Target, a DUF3168 domain-containing protein from Brachybacterium: MGFANAQGLVNAHLSEATGLRCVTTIPTTRPDRFVRTIRTGGFLANGVTDVARLTFECWAKSKIDAQADAQQVRAAMLALRGVTLSGVKVHRVEEISAPMDSPDSDSSTPRYVLTHEVYLRGTHRKGQ

Starting nanobody, numbered sequentially along the chain: EVQLVESGGGLVQPGGSLRLSCTASGMTSSINAMGWYRQAPGNQRELAATILRSGRLLYADSVKGRFTISRDKNTVYLQMNSLKPEDTAVYYCHLLLFPRSPGRPPYWGQGTQVTVSS

In silico complex, binder last:
């Protein structure tokens, strides 16, 4: 049973769906406005479903921009319920935390953070 | 200011077809996503179909094979074939602009009722 890279799959989708700069690793030269997708946990349900907990950090120059970007990410994530992405069915999306004002502790850069769990079906290997 | 003009809803028998259209105007940046969400009584609003900036199409699994979304410039069409009672909902045009400037929310149409009833 193989499972998709939930972090990468969702990050690529958000980049296309929102038009925001979405990354899984913050570049050395940090952009002024971007979304970071982080897998913060999850579990295997019933042996066949990867429940990926994904946290999205929406960084911007102002709280208003960070909040607005977080709402776009939120809408794009909830729109994935019952949708197949690149051959991977997203069975369920659960909101764990709505967007929360959470500035970066080191730089005080404005940032909103939200967390969803996405339920991704594993793929069966050919020739079992 | 951004305006969305929807048309095409109505009452149809099961197995019938309807075509929705939505035209956007007044945008100050390019369209990033445009499509349709639907909301049945007592349910949350859910995606039906959308076209992304790349031209890639997303469909809810429940409508795949029966609904076809297409776009001509600032107008998006939803061809709805083999309609079922479960498709009864208010269909909302959804427009997401590329965020050249900060914090733009998505735009929603006023909604178009689609009723599938025998």
């Amino acid at each position: 049973m193989g499972f998709a890279n939930a972090q990468g799959l969702v990050n690529a989708h958000l980049s296309e769906a929102t038009g925001l700069r979405c990354v899984t690793t913050i570049p050395t030269t940090r952009p002024d406005r971007f979304v970071r997708t982080i897998r913060t946990g999850g579990f295997l349900a019933n042996g066949v479903t990867d429940v990926a907990r994904l946290t999205f950090e929406c960084w911007a120059k102002s709280k208003i921009d960070a909040q607005a970007d977080a709402q776009q990410v939120r809408a794009a994530m909830l729109a994935l319920r019952g949708v197949t992405l690149s051959g991977v069915k997203v069975h369920r999306v659960e909101e764990i935390s709505a967007p929360m004002d959470s500035p970066d502790s080191d730089s005080s850069t404005p940032r909103y953070v939200l967390t969803h769990e996405v339920y991704l079906r594993g793929t069966h290997r050919k020739g079992q | 200011e951004v305006q969305l003009v929807e048309s095409g809803g109505g009452l149809v028998q099961p197995g019938g077809s309807l075509r929705l259209s939505c035209t956007a105007s007044g945008m100050t940046s390019s369209i990033n996503a445009m499509g349709w969400y639907r909301q049945a009584p007592g349910n949350q609003r859910e995606l039906a179909a959308t076209i992304l900036r790349s031209g890639r199409l997303l469909y809810a699994d429940s409508v795949k094979g029966r609904f076809t979304i297409s776009r001509d410039k600032n107008t998006v069409y939803l061809q709805m074939n083999s309609l079922k009672p479960e498709d009864t909902a208010v269909y909302y045009c959804h427009l997401l602009l590329f965020p050249r400037s900060p914090g733009r929310p998505p735009y929603w149409g006023q909604g178009t009722q689609v009723t599938v009833s025998s």

All structures and outcomes here were computed by a model, and none was measured in an experiment.

## Round 1: positions 59 and 99

The first replacements in the binder were Y to V at position 59 in CDR2 and P to D at position 99 in CDR3. The starting design could not be placed reliably on the target, so neither old residue had known contacts. Introducing the pair left predicted affinity about unchanged. The placement stayed uncertain, and the starting design was kept.

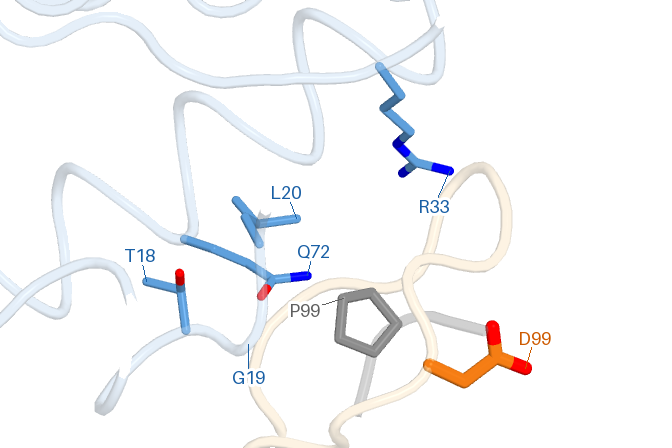
P to D at binder position 99 near target T18, G19, L20 and R33, with the old side chain gray, the new one orange and target residues blue. These views use one predicted model apiece and draw its polar contacts as dashes; the text follows the consensus of the predictions, so the two can differ.

## Round 2: positions 52 and 101

Next came L to S at position 52 in CDR2 and S to K at position 101 in CDR3, again without known partners. This variant was predicted to be less able to bind and was dropped. It had no trustworthy pose either, so contacts could not explain the decline.

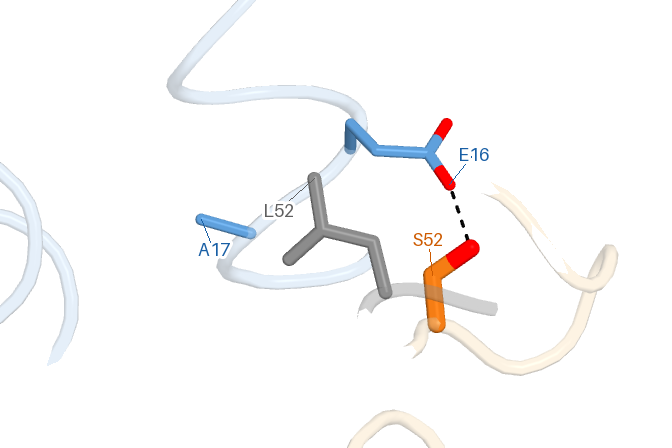
L to S at binder position 52, with target E16 and A17.

## Round 3: positions 32 and 96

N to Y at position 32 in CDR1 was paired with L to S at position 96 in CDR3. What the old residues touched was unknown. Predicted binding went down against the best design so far. With the pose still unresolved, neither replacement could be singled out, and both were discarded.

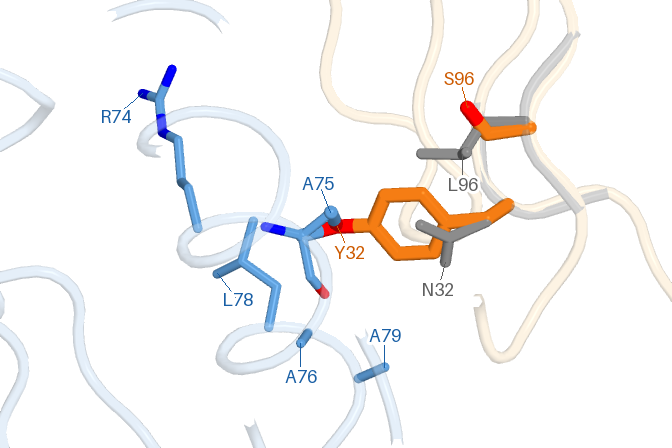
N to Y at binder position 32 and L to S at position 96, with the old binder laid onto the new pose near target R74, A75, L78 and A79.

## Round 4: position 52

L to K at position 52 was tried alone, on a leucine with no established contacts. The binder bearing it was modelled to engage the target less tightly, and leucine stayed. No reliable pose emerged, though both polar replacements here had now come with a decline, hinting at a preference for a hydrophobic side chain.

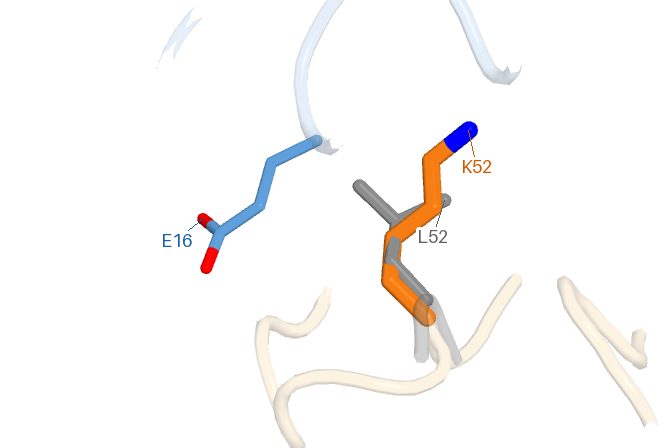
L to K at binder position 52, with the old binder laid onto the new pose near target E16.

## Round 5: positions 33 and 59

This round combined A to V at position 33 in CDR1 with Y to I at position 59, neither of which had a defined partner. The computed association seemed to improve, making this the best design so far.

The binder now had a credible pose, with V33 packed against target A17 and I59 just grazing target V83. Valine's extra methyl groups plausibly helped it reach the small helical alanine, but the two replacements were not tested separately.

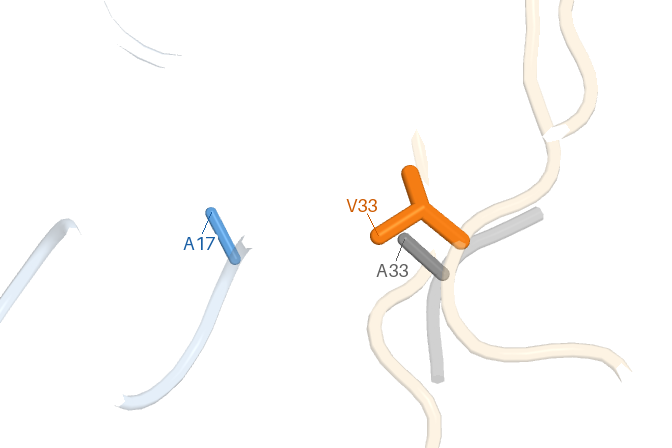
A to V at binder position 33, with target A17.

## Round 6: position 99

P to E at position 99 replaced a proline that had no consistent contact with the target. In terms of predicted binding, it was neither a gain nor a loss, and it was not kept. E99 found no lasting partner either, which probably explains the indifference, although binder R53 came to rest on target G19.

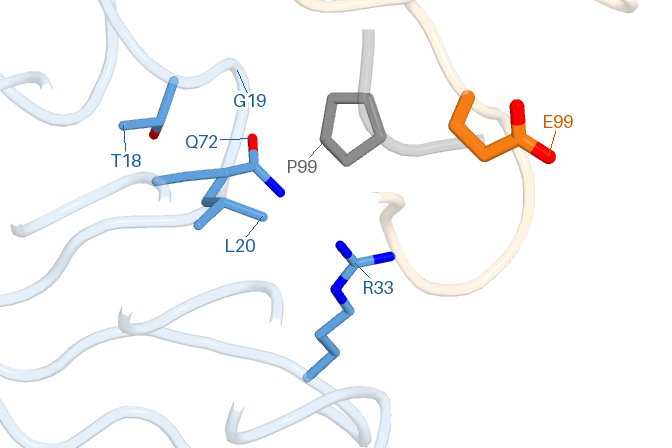
P to E at binder position 99, with target T18, G19, L20 and R33.

## Round 7: position 102

P to G at position 102 removed a CDR3 proline that lay against target D65. Introducing it increased predicted affinity, and it was carried forward.

G102 only brushed D65, but its neighbors made new contacts. Binder P99 packed against target G19, and the backbones of binder R100 and G103 hydrogen-bonded to target R33 and D65, respectively. Glycine permits backbone angles that proline forbids, so it may have let this version of the loop settle onto the surface.

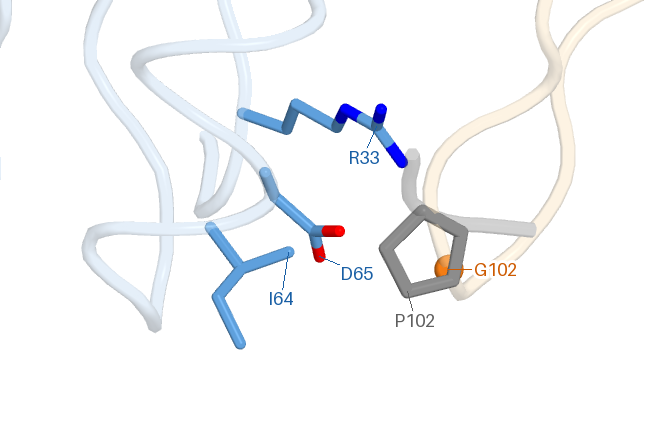
P to G at binder position 102, with target R33, I64 and D65.

## Round 8: position 96

L to D at position 96 changed a leucine that packed against target Q72. The variant was predicted to be less able to bind and was set aside. D96 did form a hydrogen bond to Q72, but that probably failed to repay the lost hydrophobic packing and the cost of stripping water from a carboxylate. The decline in round 3, which included serine here, was consistent with that reading.

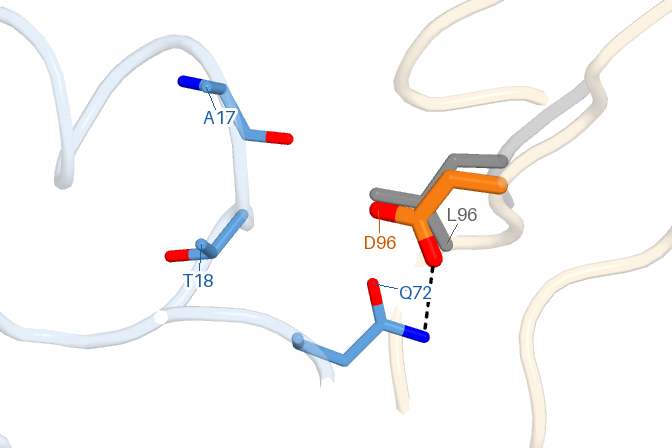
L to D at binder position 96, with target A17, T18 and Q72.

## Round 9: position 52

L to F at position 52 enlarged a side chain that sat on target E16 and A17. Predicted binding went up, and this became the best design so far.

F52 kept the same partners, while binder N32 gained a hydrogen bond to the backbone of target E16. The broad ring likely covered A17 and the nonpolar stem of E16 better than leucine had, something the serine and lysine tried earlier were ill suited to do.

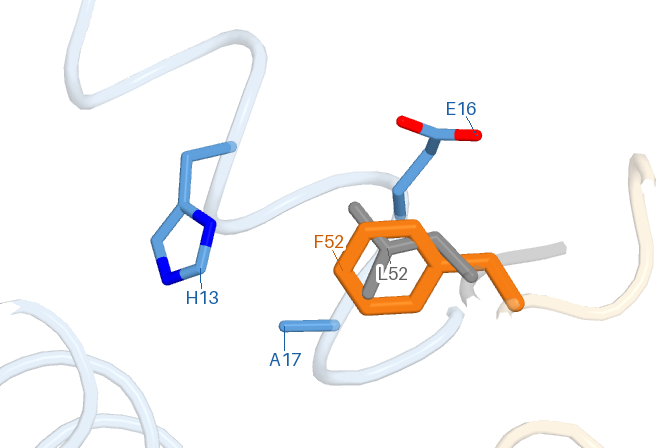
L to F at binder position 52, with target H13, E16 and A17.

## Round 10: position 103

G to P at position 103 altered a CDR3 residue in only glancing contact with target I64, D65 and A68. This binder was expected to engage the target about as tightly as the best design so far, so glycine remained. P103 packed against I64, but that gain may have been offset by the loss of the light contacts with D65 and A68.

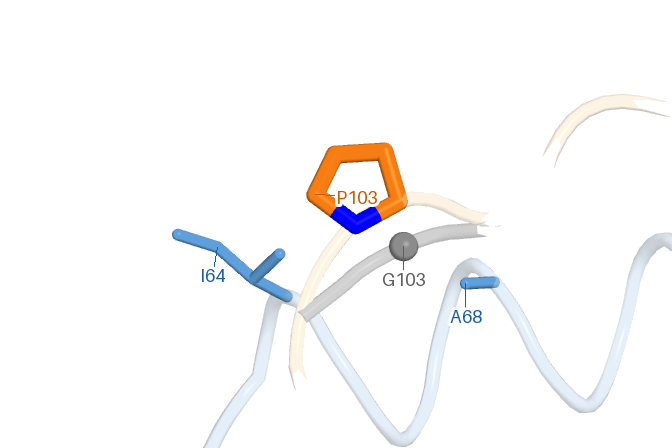
G to P at binder position 103, with target I64 and A68.

## Round 11: positions 59 and 103

G to P at position 103 returned alongside I to Y at position 59, which restored the original tyrosine. I59 had been grazing target V83, and G103 skimming target I64, D65 and A68. With both replacements, the modelled association seemed to improve, and both were kept.

Y59 still only grazed V83, and P103 had no persistent contact. Elsewhere, binder L58 gained packing on target L85, while binder L47 lost it on target A79. Since proline alone had made little difference, the tyrosine or the combination probably mattered, perhaps by shifting CDR2 toward the target's strand.

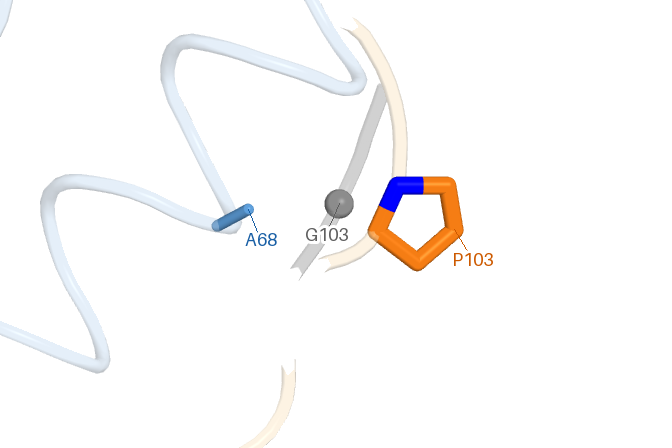
G to P at binder position 103, with target A68.

## Round 12: position 106

P to S at position 106 changed a CDR3 proline with no regular target partner. In terms of predicted binding, it was a step backward, and it was dropped.

S106 found no partner either, but the loop's contacts shifted. Binder P99 left target G19 and L20, with binder R104 taking over at L20, and the backbone hydrogen bond to target R33 passed from binder R100 to G102. P106 therefore probably served to hold the loop's shape.

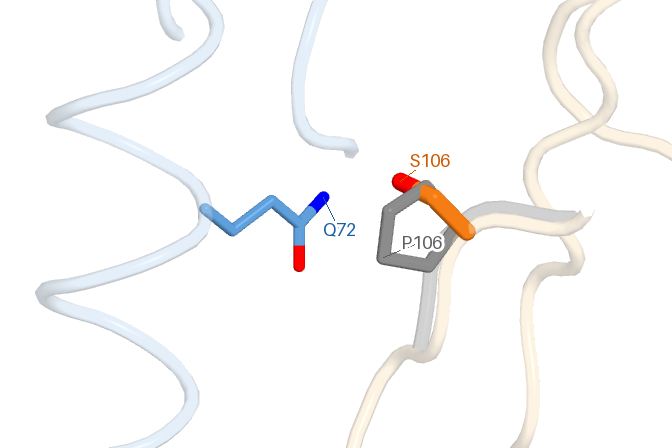
P to S at binder position 106, with target Q72.

## Round 13: position 102

G to P at position 102 reversed round 7, at a point when the glycine's backbone was hydrogen-bonded to target D65. Introducing the proline increased predicted affinity, and it was retained.

P102 barely reached D65, but binder S101 now hydrogen-bonded to that aspartate and binder P103 packed against target A68. Binder R104 lost a backbone hydrogen bond to target Q72. The likely difference from round 7 was context: with F52, Y59 and P103 in place, adjacent prolines may have fixed the loop in a shape that fitted the helix.

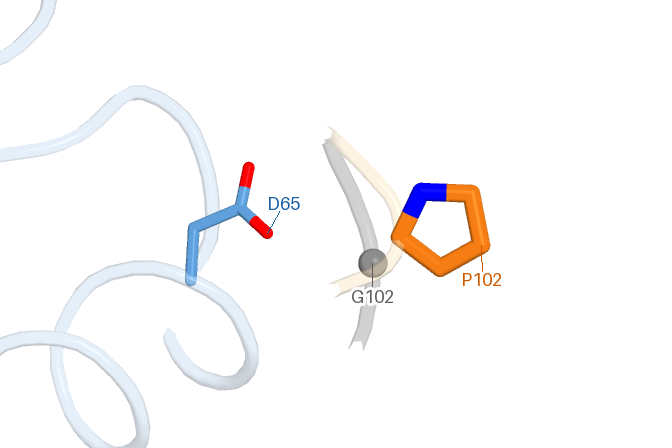
G to P at binder position 102, with target D65.

## Round 14: positions 56 and 98

R to K at position 56 in CDR2 came with F to P at position 98 in CDR3. R56 had packed against target E16 and formed a salt bridge with it, and F98 had covered target G19. The variant was predicted to be about as able to bind as before, and was not adopted.

K56 kept the packing without the salt bridge, and P98 made no lasting contact. Binder L96 gained packing on target T18, while binder N32 lost its bond to target E16 and binder L58 slipped off target L85. These changes did not explain the level outcome.

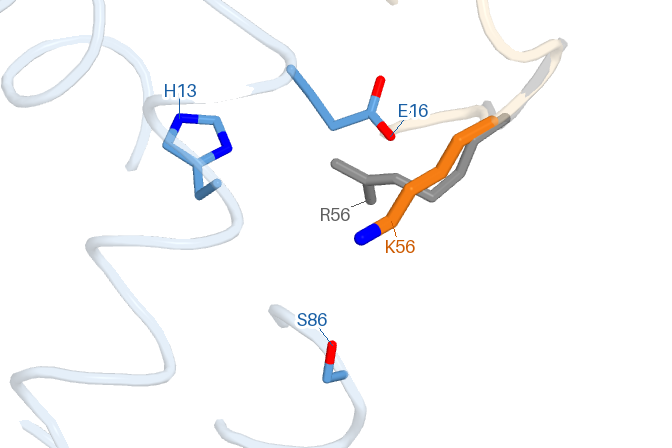
R to K at binder position 56, with target H13, E16 and S86.

## Round 15: positions 52 and 99

F to Y at position 52 was combined with P to Q at position 99. F52 had rested on target E16 and A17, and P99 on target G19 and L20. Predicted binding fell sharply, and the pair was discarded.

Y52 kept both partners, but Q99 held only L20. Packing also vanished between binder D61 and target G82, binder F98 and target G19, and binder P103 and target I64. The added hydroxyl may have been poorly accommodated, or the loop may have come to rely on P99, which had been replaceable before it touched the target. This round could not separate those explanations.

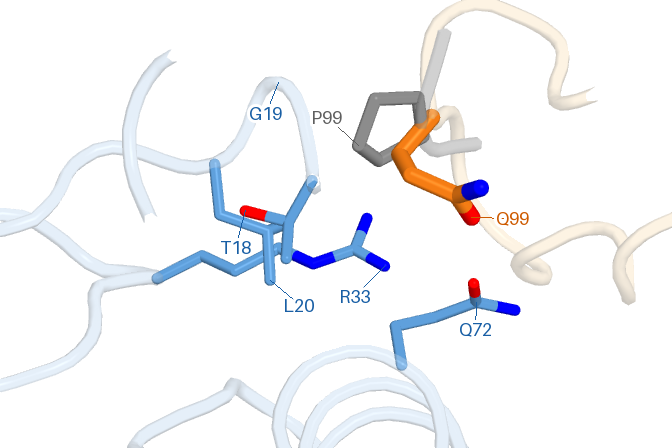
P to Q at binder position 99, with target T18, G19, L20 and R33.

## Round 16: positions 98 and 100

F to D at position 98 accompanied R to K at position 100. F98 had lain over target G19, and the backbone of R100 had hydrogen-bonded to target R33. The resulting binder was modelled to engage the target less tightly and was not kept.

D98 had no stable contact, and K100 scarcely touched R33. Round 14 had lost the F98 ring without a net decline, so aspartate's charge or the missing bond to R33 seemed likelier causes.

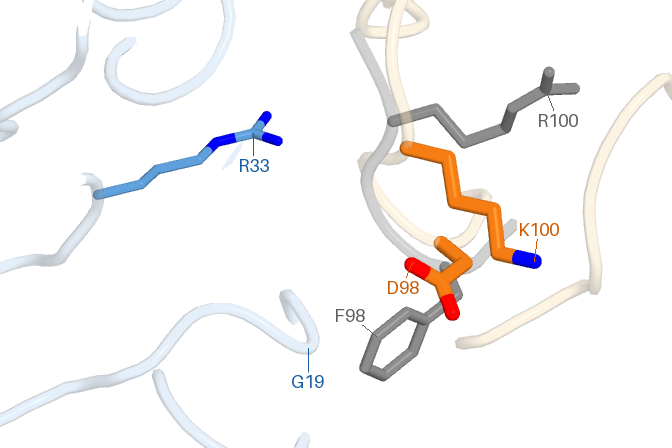
F to D at binder position 98 and R to K at position 100, with target G19 and R33.

## Round 17: position 103

P to S at position 103 replaced the proline packed against target I64 and A68. The predicted association deteriorated greatly, and proline stayed.

S103 made no steady contact, and the losses spread: binder P99 came off target G19 and L20, and binder V33 off target A17. Although proline had added little in round 10, by now it apparently supplied both a nonpolar contact and a loop shape on which the wider pose depended.

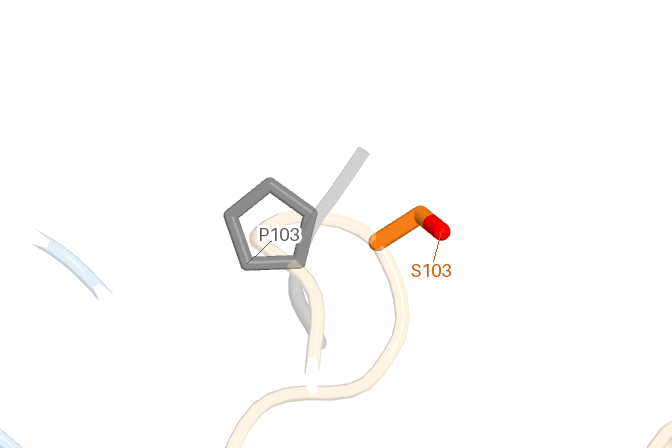
P to S at binder position 103, with the old binder laid onto the new pose and no target residue close enough to be drawn.

## The best design and what the target wants

The best design overall came from round 13: EVQLVESGGGLVQPGGSLRLSCTASGMTSSINVMGWYRQAPGNQRELAATIFRSGRLLYADSVKGRFTISRDKNTVYLQMNSLKPEDTAVYYCHLLLFPRSPPRPPYWGQGTQVTVSS

It differed from the start by A to V at position 33, L to F at position 52 and G to P at position 103. It had a confidently modelled interface and was predicted to bind far better.

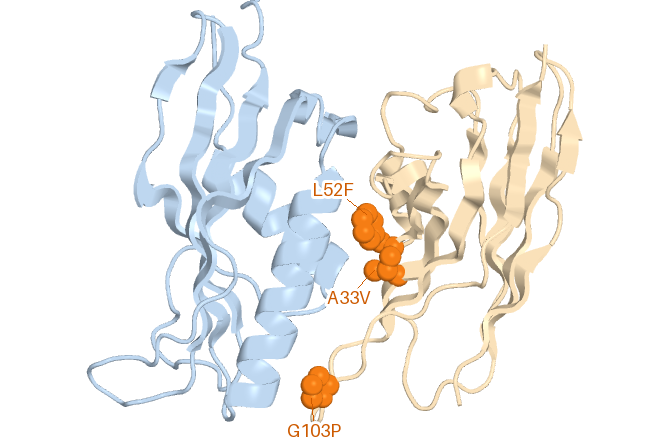
The whole final complex, with the target pale blue, the binder pale orange and side chains that differ from the start as orange spheres.

The predictions favored hydrophobic cover for target E16 and A17, with phenylalanine at binder position 52 and valine at 33. Binder N32, S54 and R56 added polar contacts to E16, though the R56 salt bridge appeared dispensable in one paired replacement.

In CDR3, they favored a proline-rich loop. Binder F98 and P99 lay on the target's G19 and L20 loop, the R100 backbone bonded to target R33, S101 bonded to target D65, and P103 packed on target I64 and A68. P102 and P106 seemed to contribute mainly shape.

The remaining contacts were never varied directly. Binder L58 packed on target V83 and L85, next to the retained Y59. In the framework, Y37 met target A79, Q44 bonded to target R81, and D61 formed hydrogen bonds with target G82 and T84 and a salt bridge with target K89.

The predictions argued against lysine at binder position 52, aspartate at 96, and serine at 103 or 106. Less certainly, since they came in pairs, they disfavored serine at 52 or 96, Y52 with Q99, and D98 with K100.